Engineer: The target is sorting nexin-22 from Sauria: MGGAGSPVFKVEVLYNGRKHAIEKRYSEFHALHKRIKKLCKVPDFPPKRVPNWMTKVLEQRRQGLEVYIQGVVYYNEELPKEVLDFLKLRHGYQDPKGSSLA

The starting nanobody, numbered sequentially along its chain, is: QVQLQESGGGLVQAGGSLRLSCAAAGRTSGVVQYGWFRQAPGKEREFVGTMIVFTGRTYYADSVKGRFIISRDNAKNTVYLQMNSLKPEDTAVYYCAAGKAFSYEAEEYKYWGQGTQVTVSS

This is the structural model for those sequences.
């Protein structure tokens, strides 16, 4: 149980009319929360524990983290750079929508 | 600081429909979800469903899935529970609740309305 890396959670947020997806570990979300809770409006951080049913724990945790970060984006007109960096939004010169086509 | 008030409860025959309303007032910043719970006499409070404020996505208990629909009027800051195909087992006091973190657990909802009685007769 402790031998494998901790799970990553894929979450989506809507920012400036565009959908963004990121993958981060619970601890990475928690570290972000600790930094930004003094900088902007944030929801309560989702509890780590869930009721007795371990088979659905990861999905419930993913939902909680997704709603958390969606709330950070929703309740702030301007986001701290820490949030933008966490979401990998255009803080630097990266453009995910270039000319690529599958 | 969030005030919630339910309305629309009453008596309805089995197979019928009823729509509950929950008016939210006060400082709603930081609320991420509005949920509905119910409690029948002699039973524990039961999760019914919840809606995420910013996406409108809904989640339901299996016992009501397909029969109950949560919706919201953002302009009126009001959340609705449309209850269709009602059964005597749906008889309960229904509570609106608001939470600042996503959860199905009542303990994670910070604000509660007073409840509205729904009685489904056979």
């Amino acid at each position: 149980m402790g031998g494998a890396g901790s799970p990553v959670f894929k979450v989506e947020v809507l920012y400036n009319g565009r959908k963004h997806a990121i993958e981060k570990r619970y601890s990475e979300f928690h570290a972000l929360h600790k930094r930004i809770k003094k900088l902007c409006k944030v929801p309560d951080f989702p509890p780590k524990r869930v009721p007795n049913w371990m088979t659905k724990v990861l999905e419930q945790r993913r939902q909680g983290l997704e709603v958390y970060i969606q709330g950070v984006v929703y309740y702030n007109e301007e986001l701290p750079k820490e949030v933008l960096d966490f979401l990998k939004l255009r803080h630097g010169y990266q453009d995910p929508k270039g000319s690529s086509l599958a | 600081q969030v005030q919630l008030q339910e309305s629309g409860g009453g008596l309805v025959q089995a197979g019928g429909s009823l729509r509950l309303s929950c008016a939210a007032a006060g400082r709603t910043s930081g609320v991420v979800q509005y949920g509905w719970f119910r409690q029948a006499p002699g039973k524990e409070r039961e999760f019914v469903g919840t809606m995420i404020v910013f996406t409108g996505r809904t989640y339901y208990a299996d016992s009501v899935k397909g029969r109950f629909i949560i919706s919201r009027d953002n302009a009126k800051n009001t959340v609705y529970l449309q209850m269709n195909s009602l059964k005597p087992e749906d008889t309960a006091v229904y509570y609106c609740a608001a939470g600042k973190a996503f959860s199905y657990e009542a303990e994670e909802y910070k604000y509660w309305g007073q409840g509205t009685q729904v009685t489904v007769s056979s």

Analyst: Every structure and binding outcome discussed here is computed, not measured.

Engineer: What do A101F and S103T in CDR3 do?

Analyst: This design outperforms the start in silico and becomes the reference. Ala101 rests against target Asp44, whereas Phe101 reaches the loop's Pro46 and Pro47, whose rings suit an aromatic partner. Thr103 adds a hydrogen bond to target Gln60, though binder Lys100 loses its backbone bond to target Asp44. Either substitution could be responsible.

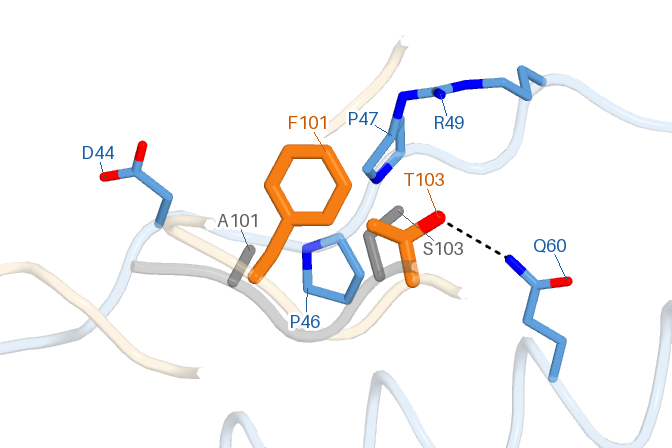
A101F and S103T near target Asp44, Pro46, Pro47 and Gln60, with old side chains gray, new ones orange and target residues blue. These views use one predicted model apiece and draw its polar contacts as dashes; a bond that most other predictions lack is treated as absent in the text.

Engineer: What about F54E in CDR2, with F102M?

Analyst: Predicted binding is far worse. In the reference, Phe54 covers the target helix at Val67, Gln70, Gly71, Tyr74 and Tyr75, while Phe102 covers Gln63, Gly64 and Val67. No reliable binding arrangement emerges, so I can only infer that a charge and a flexible chain replace those rings poorly.

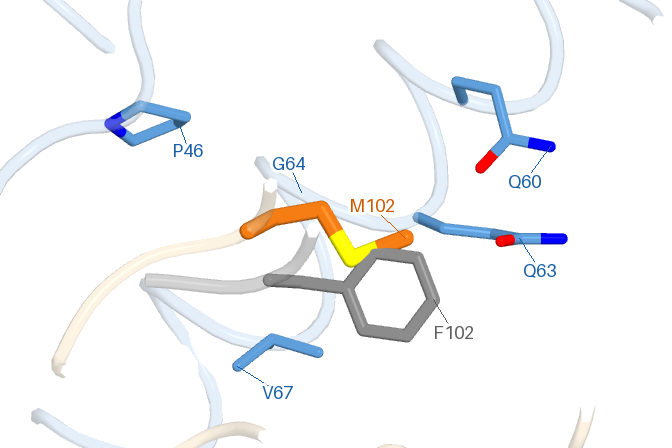
F102M beside target Gln63, Gly64 and Val67.

Engineer: And F101S with E108G?

Analyst: The design underperforms in silico. Ser101 touches target Asp44 instead of the prolines, and Gly108 cannot keep Glu108's salt bridge to target Arg49. Contacts gained elsewhere apparently do not compensate.

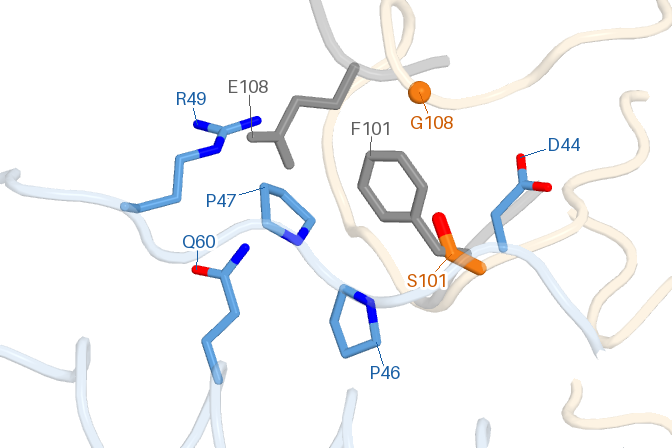
F101S and E108G near target Asp44, Pro46, Pro47 and Arg49.

Engineer: Suppose F101S comes with T103S instead?

Analyst: That is also expected to be a weaker binder. Ser101 again leaves the target prolines, and Ser103 drops the hydrogen bond to target Gln60. The shared loss suggests that the ring at 101 matters, without isolating it.

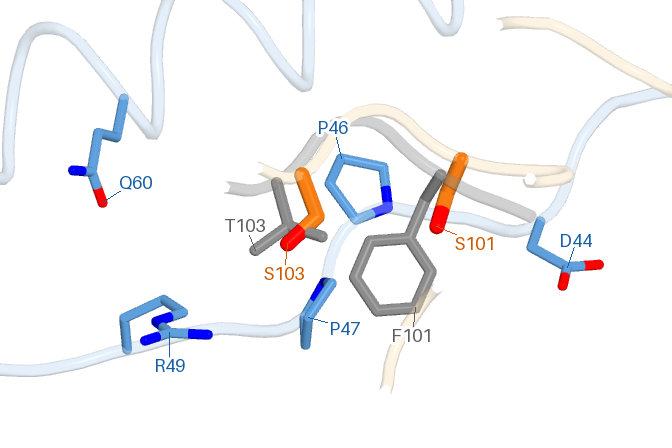
F101S and T103S near target Pro46, Pro47 and Gln60.

Engineer: How do F54L, Y59F and F102I fare?

Analyst: They are predicted to destabilize the complex greatly, and the binder's placement is uncertain. Tyr59 only grazes target Gln63 in the reference, so I suspect the two lost phenylalanines. Aliphatic side chains may lack the flat face this helix seems to favor.

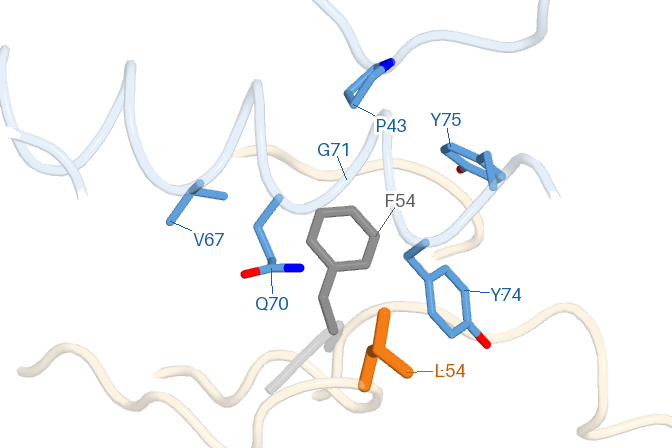
F54L beside target Val67, Gln70, Gly71, Tyr74 and Tyr75.

Engineer: What happens with I52T and K100I?

Analyst: The design is predicted to bind better and becomes the reference. Thr52 keeps isoleucine's contact with target Val67, while Ile100 touches target Asp44 less than lysine does. The gains lie elsewhere: binder Val32, Phe54 and Thr55 pick up target Val67, Pro43 and Gln70, respectively. The loops may settle differently, but the substituted residues' own contacts do not explain the result.

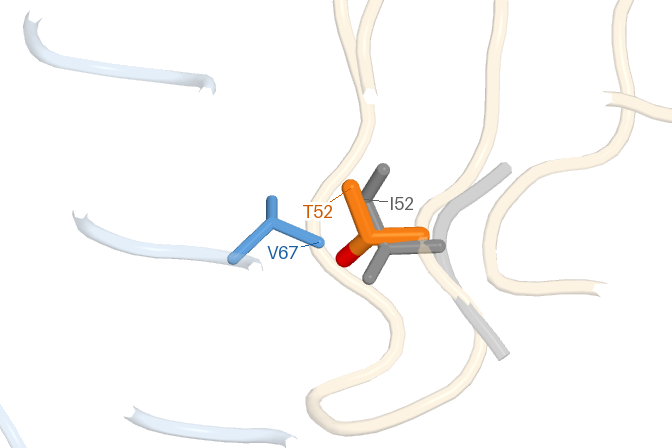
I52T beside target Val67.

Engineer: What about S29F in CDR1, with T55L and R57Y in CDR2?

Analyst: Together they are predicted to stabilize the complex, giving a new reference. Phe29 lies against target Lys41 and Tyr75, and binder Gly30 takes over Ser29's backbone hydrogen bond to that tyrosine. Leu55 keeps target Gln70 and also reaches Leu14 on a strand. Tyr57 gives up arginine's salt bridge to target Glu66 for only glancing contacts, and Thr103 loses its bond to target Gln60. Added nonpolar contact plausibly outweighs these losses.

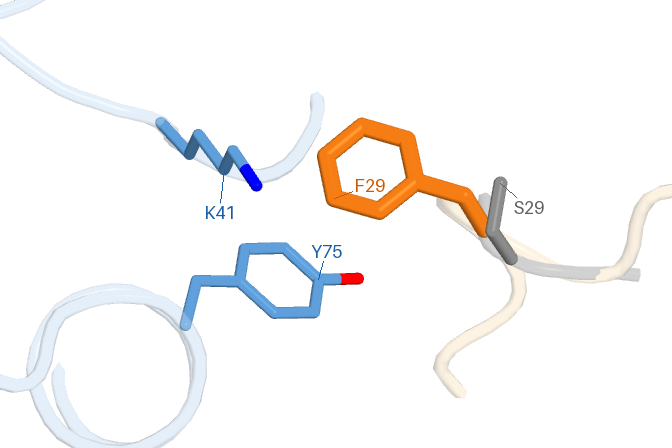
S29F beside target Lys41 and Tyr75.

Engineer: And G30A, L55I and Y59N?

Analyst: I expect a much weaker binder. Ala30 loses the backbone bond to target Tyr75, although Phe29 picks one up. Ile55, branched closer to the backbone than leucine, keeps target Gln70 but misses Leu14. Asn59 abandons target Gln63, which Tyr59 rests on in this reference.

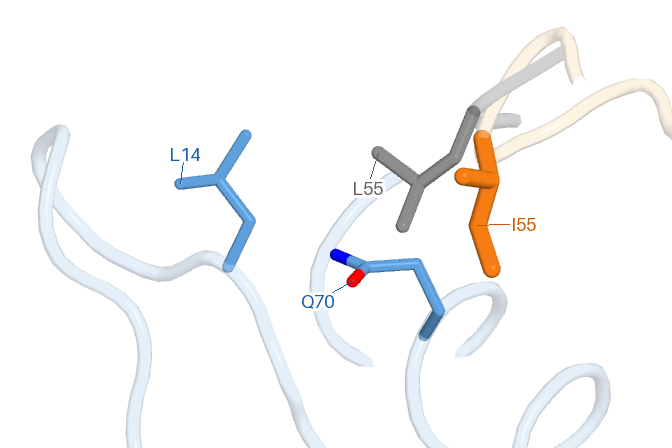
L55I near target Leu14 and Gln70.

Engineer: How does F101V with E108W compare?

Analyst: It underperforms heavily in silico. Phe101 sits on target Pro47, and Val101 touches Asp44 and both prolines, so touching more residues is not enough. Trp108 lies against target Pro47 and Arg49 but cannot form a salt bridge. Thr103's hydrogen bond, which goes to target Arg49 in this reference, also disappears. Losing both polar links may be the cost.

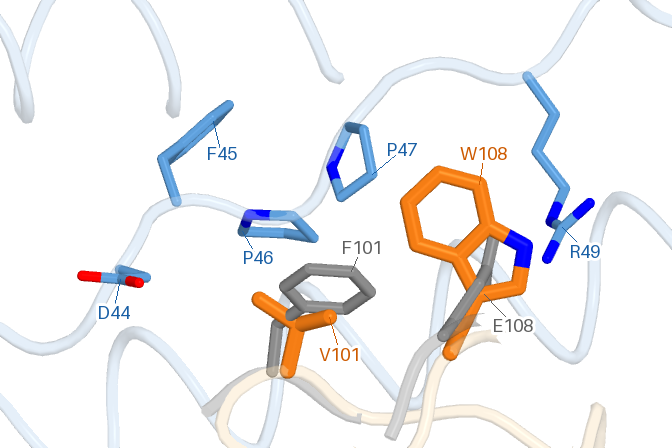
F101V and E108W near target Asp44, Pro46, Pro47 and Arg49.

Engineer: What do I100K and F101D do?

Analyst: The pair is predicted to bind far worse. Both positions keep their target partners, Asp44 and Pro47 respectively, but Phe102 slips off target Val67 and Thr103 loses target Arg49. Lysine is present in earlier references, so I suspect Asp101, which puts a charge against a nonpolar ring near an acidic residue.

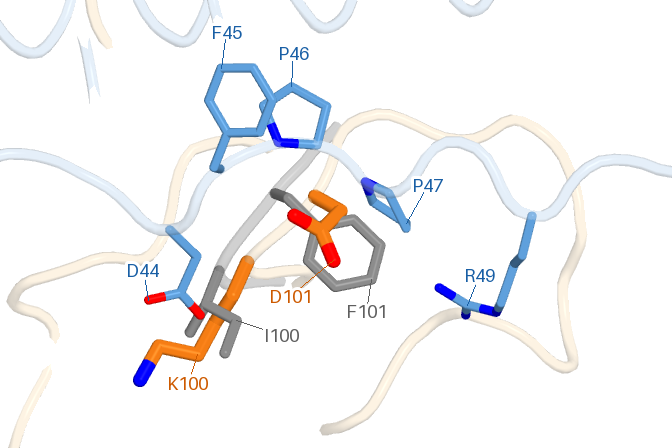
I100K and F101D near target Asp44 and Pro47.

Engineer: And F102L with E108Q?

Analyst: A large destabilization is predicted. Leu102 keeps target Gln63 but loses Gly64 and Val67. Neutral Gln108 trades the salt bridge with target Arg49 for contact with Pro51. Both helix coverage and charge pairing suffer, and I cannot separate their effects.

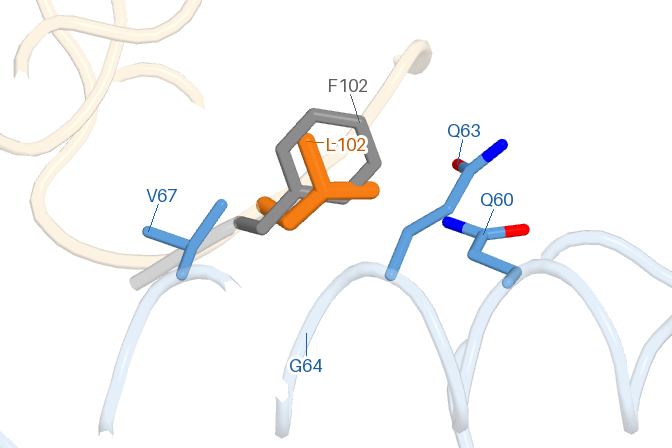
F102L near target Gln63, Gly64 and Val67.

Engineer: What comes of V32L and F101N?

Analyst: This is expected to be a far weaker binder, with no dependable model of the complex. The longer Leu32 might crowd target Val67, which valine touches, and polar Asn101 might suit target Pro47 poorly.

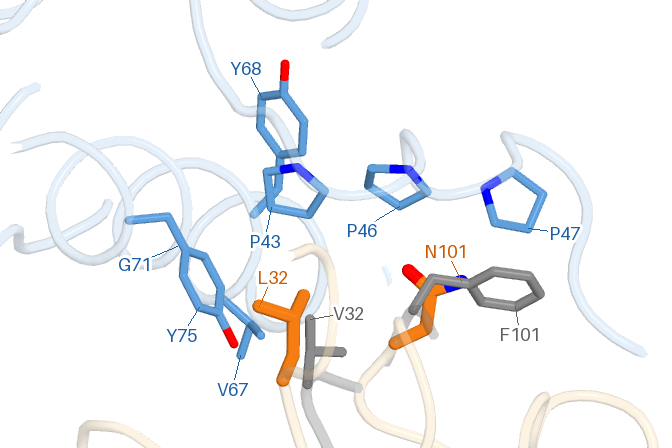
V32L and F101N near target Pro46, Pro47 and Val67.

Engineer: How about F102R and Y104R?

Analyst: They fall far below the reference in silico, and the binding geometry is unresolved. Besides Phe102's helix coverage, the design gives up Tyr104, which rests on target Gln60 and Gln63 and hydrogen-bonds to the latter. Flexible, charged arginines probably fit this uncharged patch badly.

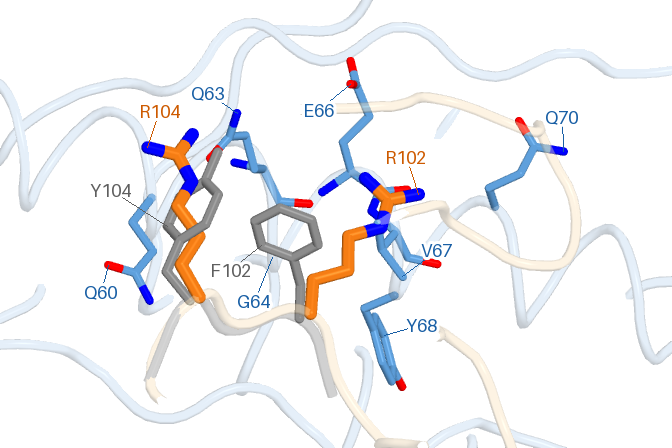
F102R and Y104R laid onto the reference's pose, near target Gln60, Gln63, Gly64 and Val67.

Engineer: What is the effect of L55T with T103S?

Analyst: Predicted binding is much worse. The shorter Thr55 keeps target Gln70 but loses Leu14, as isoleucine does. Ser103 loses the bond to target Arg49 and only brushes Gln60. Binder Phe102 and Tyr104 also lose helix interactions, suggesting that CDR3 shifts.

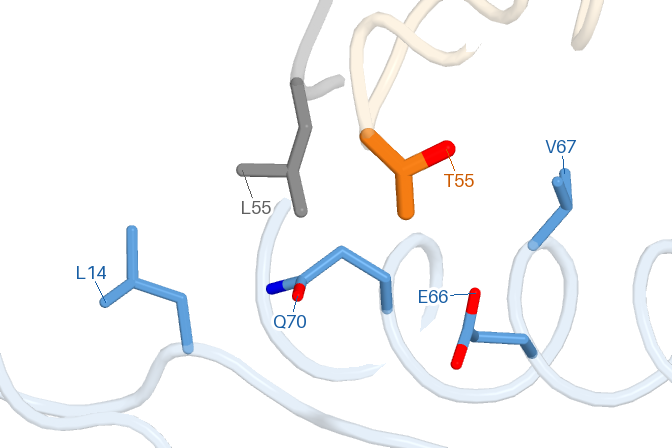
L55T near target Leu14 and Gln70.

Engineer: And F54Y with F102T?

Analyst: The design is predicted to destabilize the complex sharply and has no trustworthy placement. Threonine is probably too small to span target Gln63 to Val67 as Phe102 does, though Tyr54's added hydroxyl may also contribute.

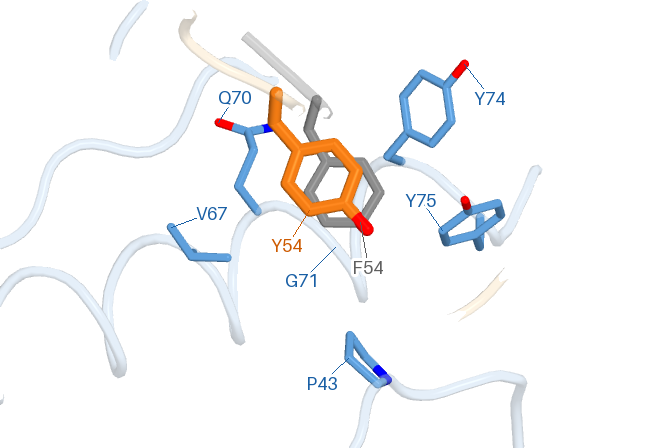
F54Y beside target Val67, Gly71, Tyr74 and Tyr75.

Engineer: What about V31F, L55S and Y104I?

Analyst: They underperform by a wide margin in silico, leaving the new contacts unclear. Phe31 adds bulk where valine just skims target Tyr75, Ser55 is probably too short for target Leu14, and Ile104 cannot offer tyrosine's hydrogen bond to target Gln63.

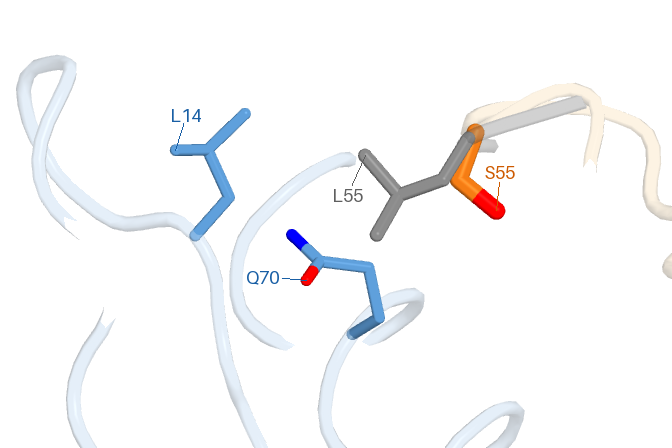
L55S laid onto the reference's pose, near target Leu14 and Gln70.

Engineer: How do F54Y and F102Y do together?

Analyst: I expect a much weaker binder, although both rings remain on the helix. Tyr54 loses target Tyr75. Tyr102 gains a hydrogen bond to target Gln63 but loses Gly64, while binder Tyr59 and Tyr104 lose packing against that glutamine and Thr103 loses target Arg49. The extra hydroxyls may disturb a close fit.

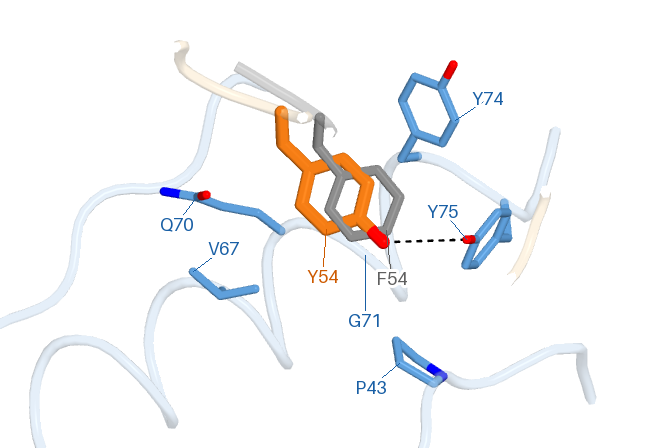
F54Y beside target Val67, Gln70, Gly71, Tyr74 and Tyr75.

Engineer: Which design is best overall?

Analyst: The one carrying S29F, I52T, T55L, R57Y, K100I, A101F and S103T. It far outperforms the start in silico, with a confidently modelled interface: QVQLQESGGGLVQAGGSLRLSCAAAGRTFGVVQYGWFRQAPGKEREFVGTMTVFLGYTYYADSVKGRFIISRDNAKNTVYLQMNSLKPEDTAVYYCAAGIFFTYEAEEYKYWGQGTQVTVSS

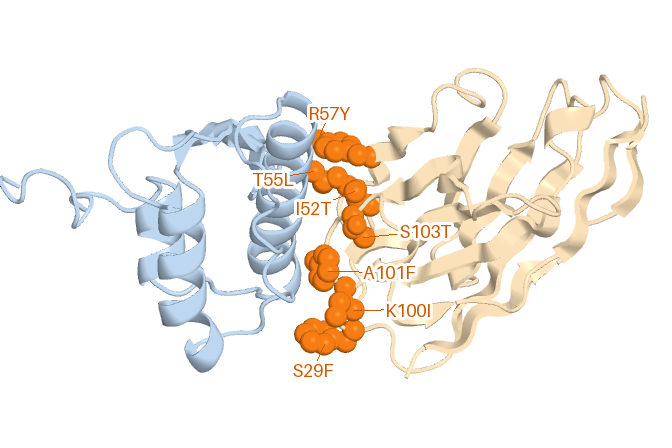
The final complex, with the target pale blue, the binder pale orange and side chains that differ from the start as orange spheres.

Engineer: So what does this target want from a binder?

Analyst: The predictions favor phenylalanines at binder positions 54 and 102, covering the target helix from Gln63 to Tyr75, where Gly64 and Gly71 plausibly leave room for flat rings. Binder Val32 and Thr52 join them around target Val67, while Tyr59 and Tyr104 engage target Gln63.

Around that core, they favor Phe29 against target Lys41 and Tyr75, Gly30's backbone bond to that tyrosine, Leu55 reaching target Leu14, and Phe101 on target Pro47. Target Arg49 is best served by an acidic Glu108 and a hydrogen bond from Thr103.

They disfavor replacing the two central phenylalanines, even with tyrosines, as well as small or polar residues at 101, shorter reach at 55 and loss of the charge at 108. Because every design combines substitutions, these individual preferences remain inferences.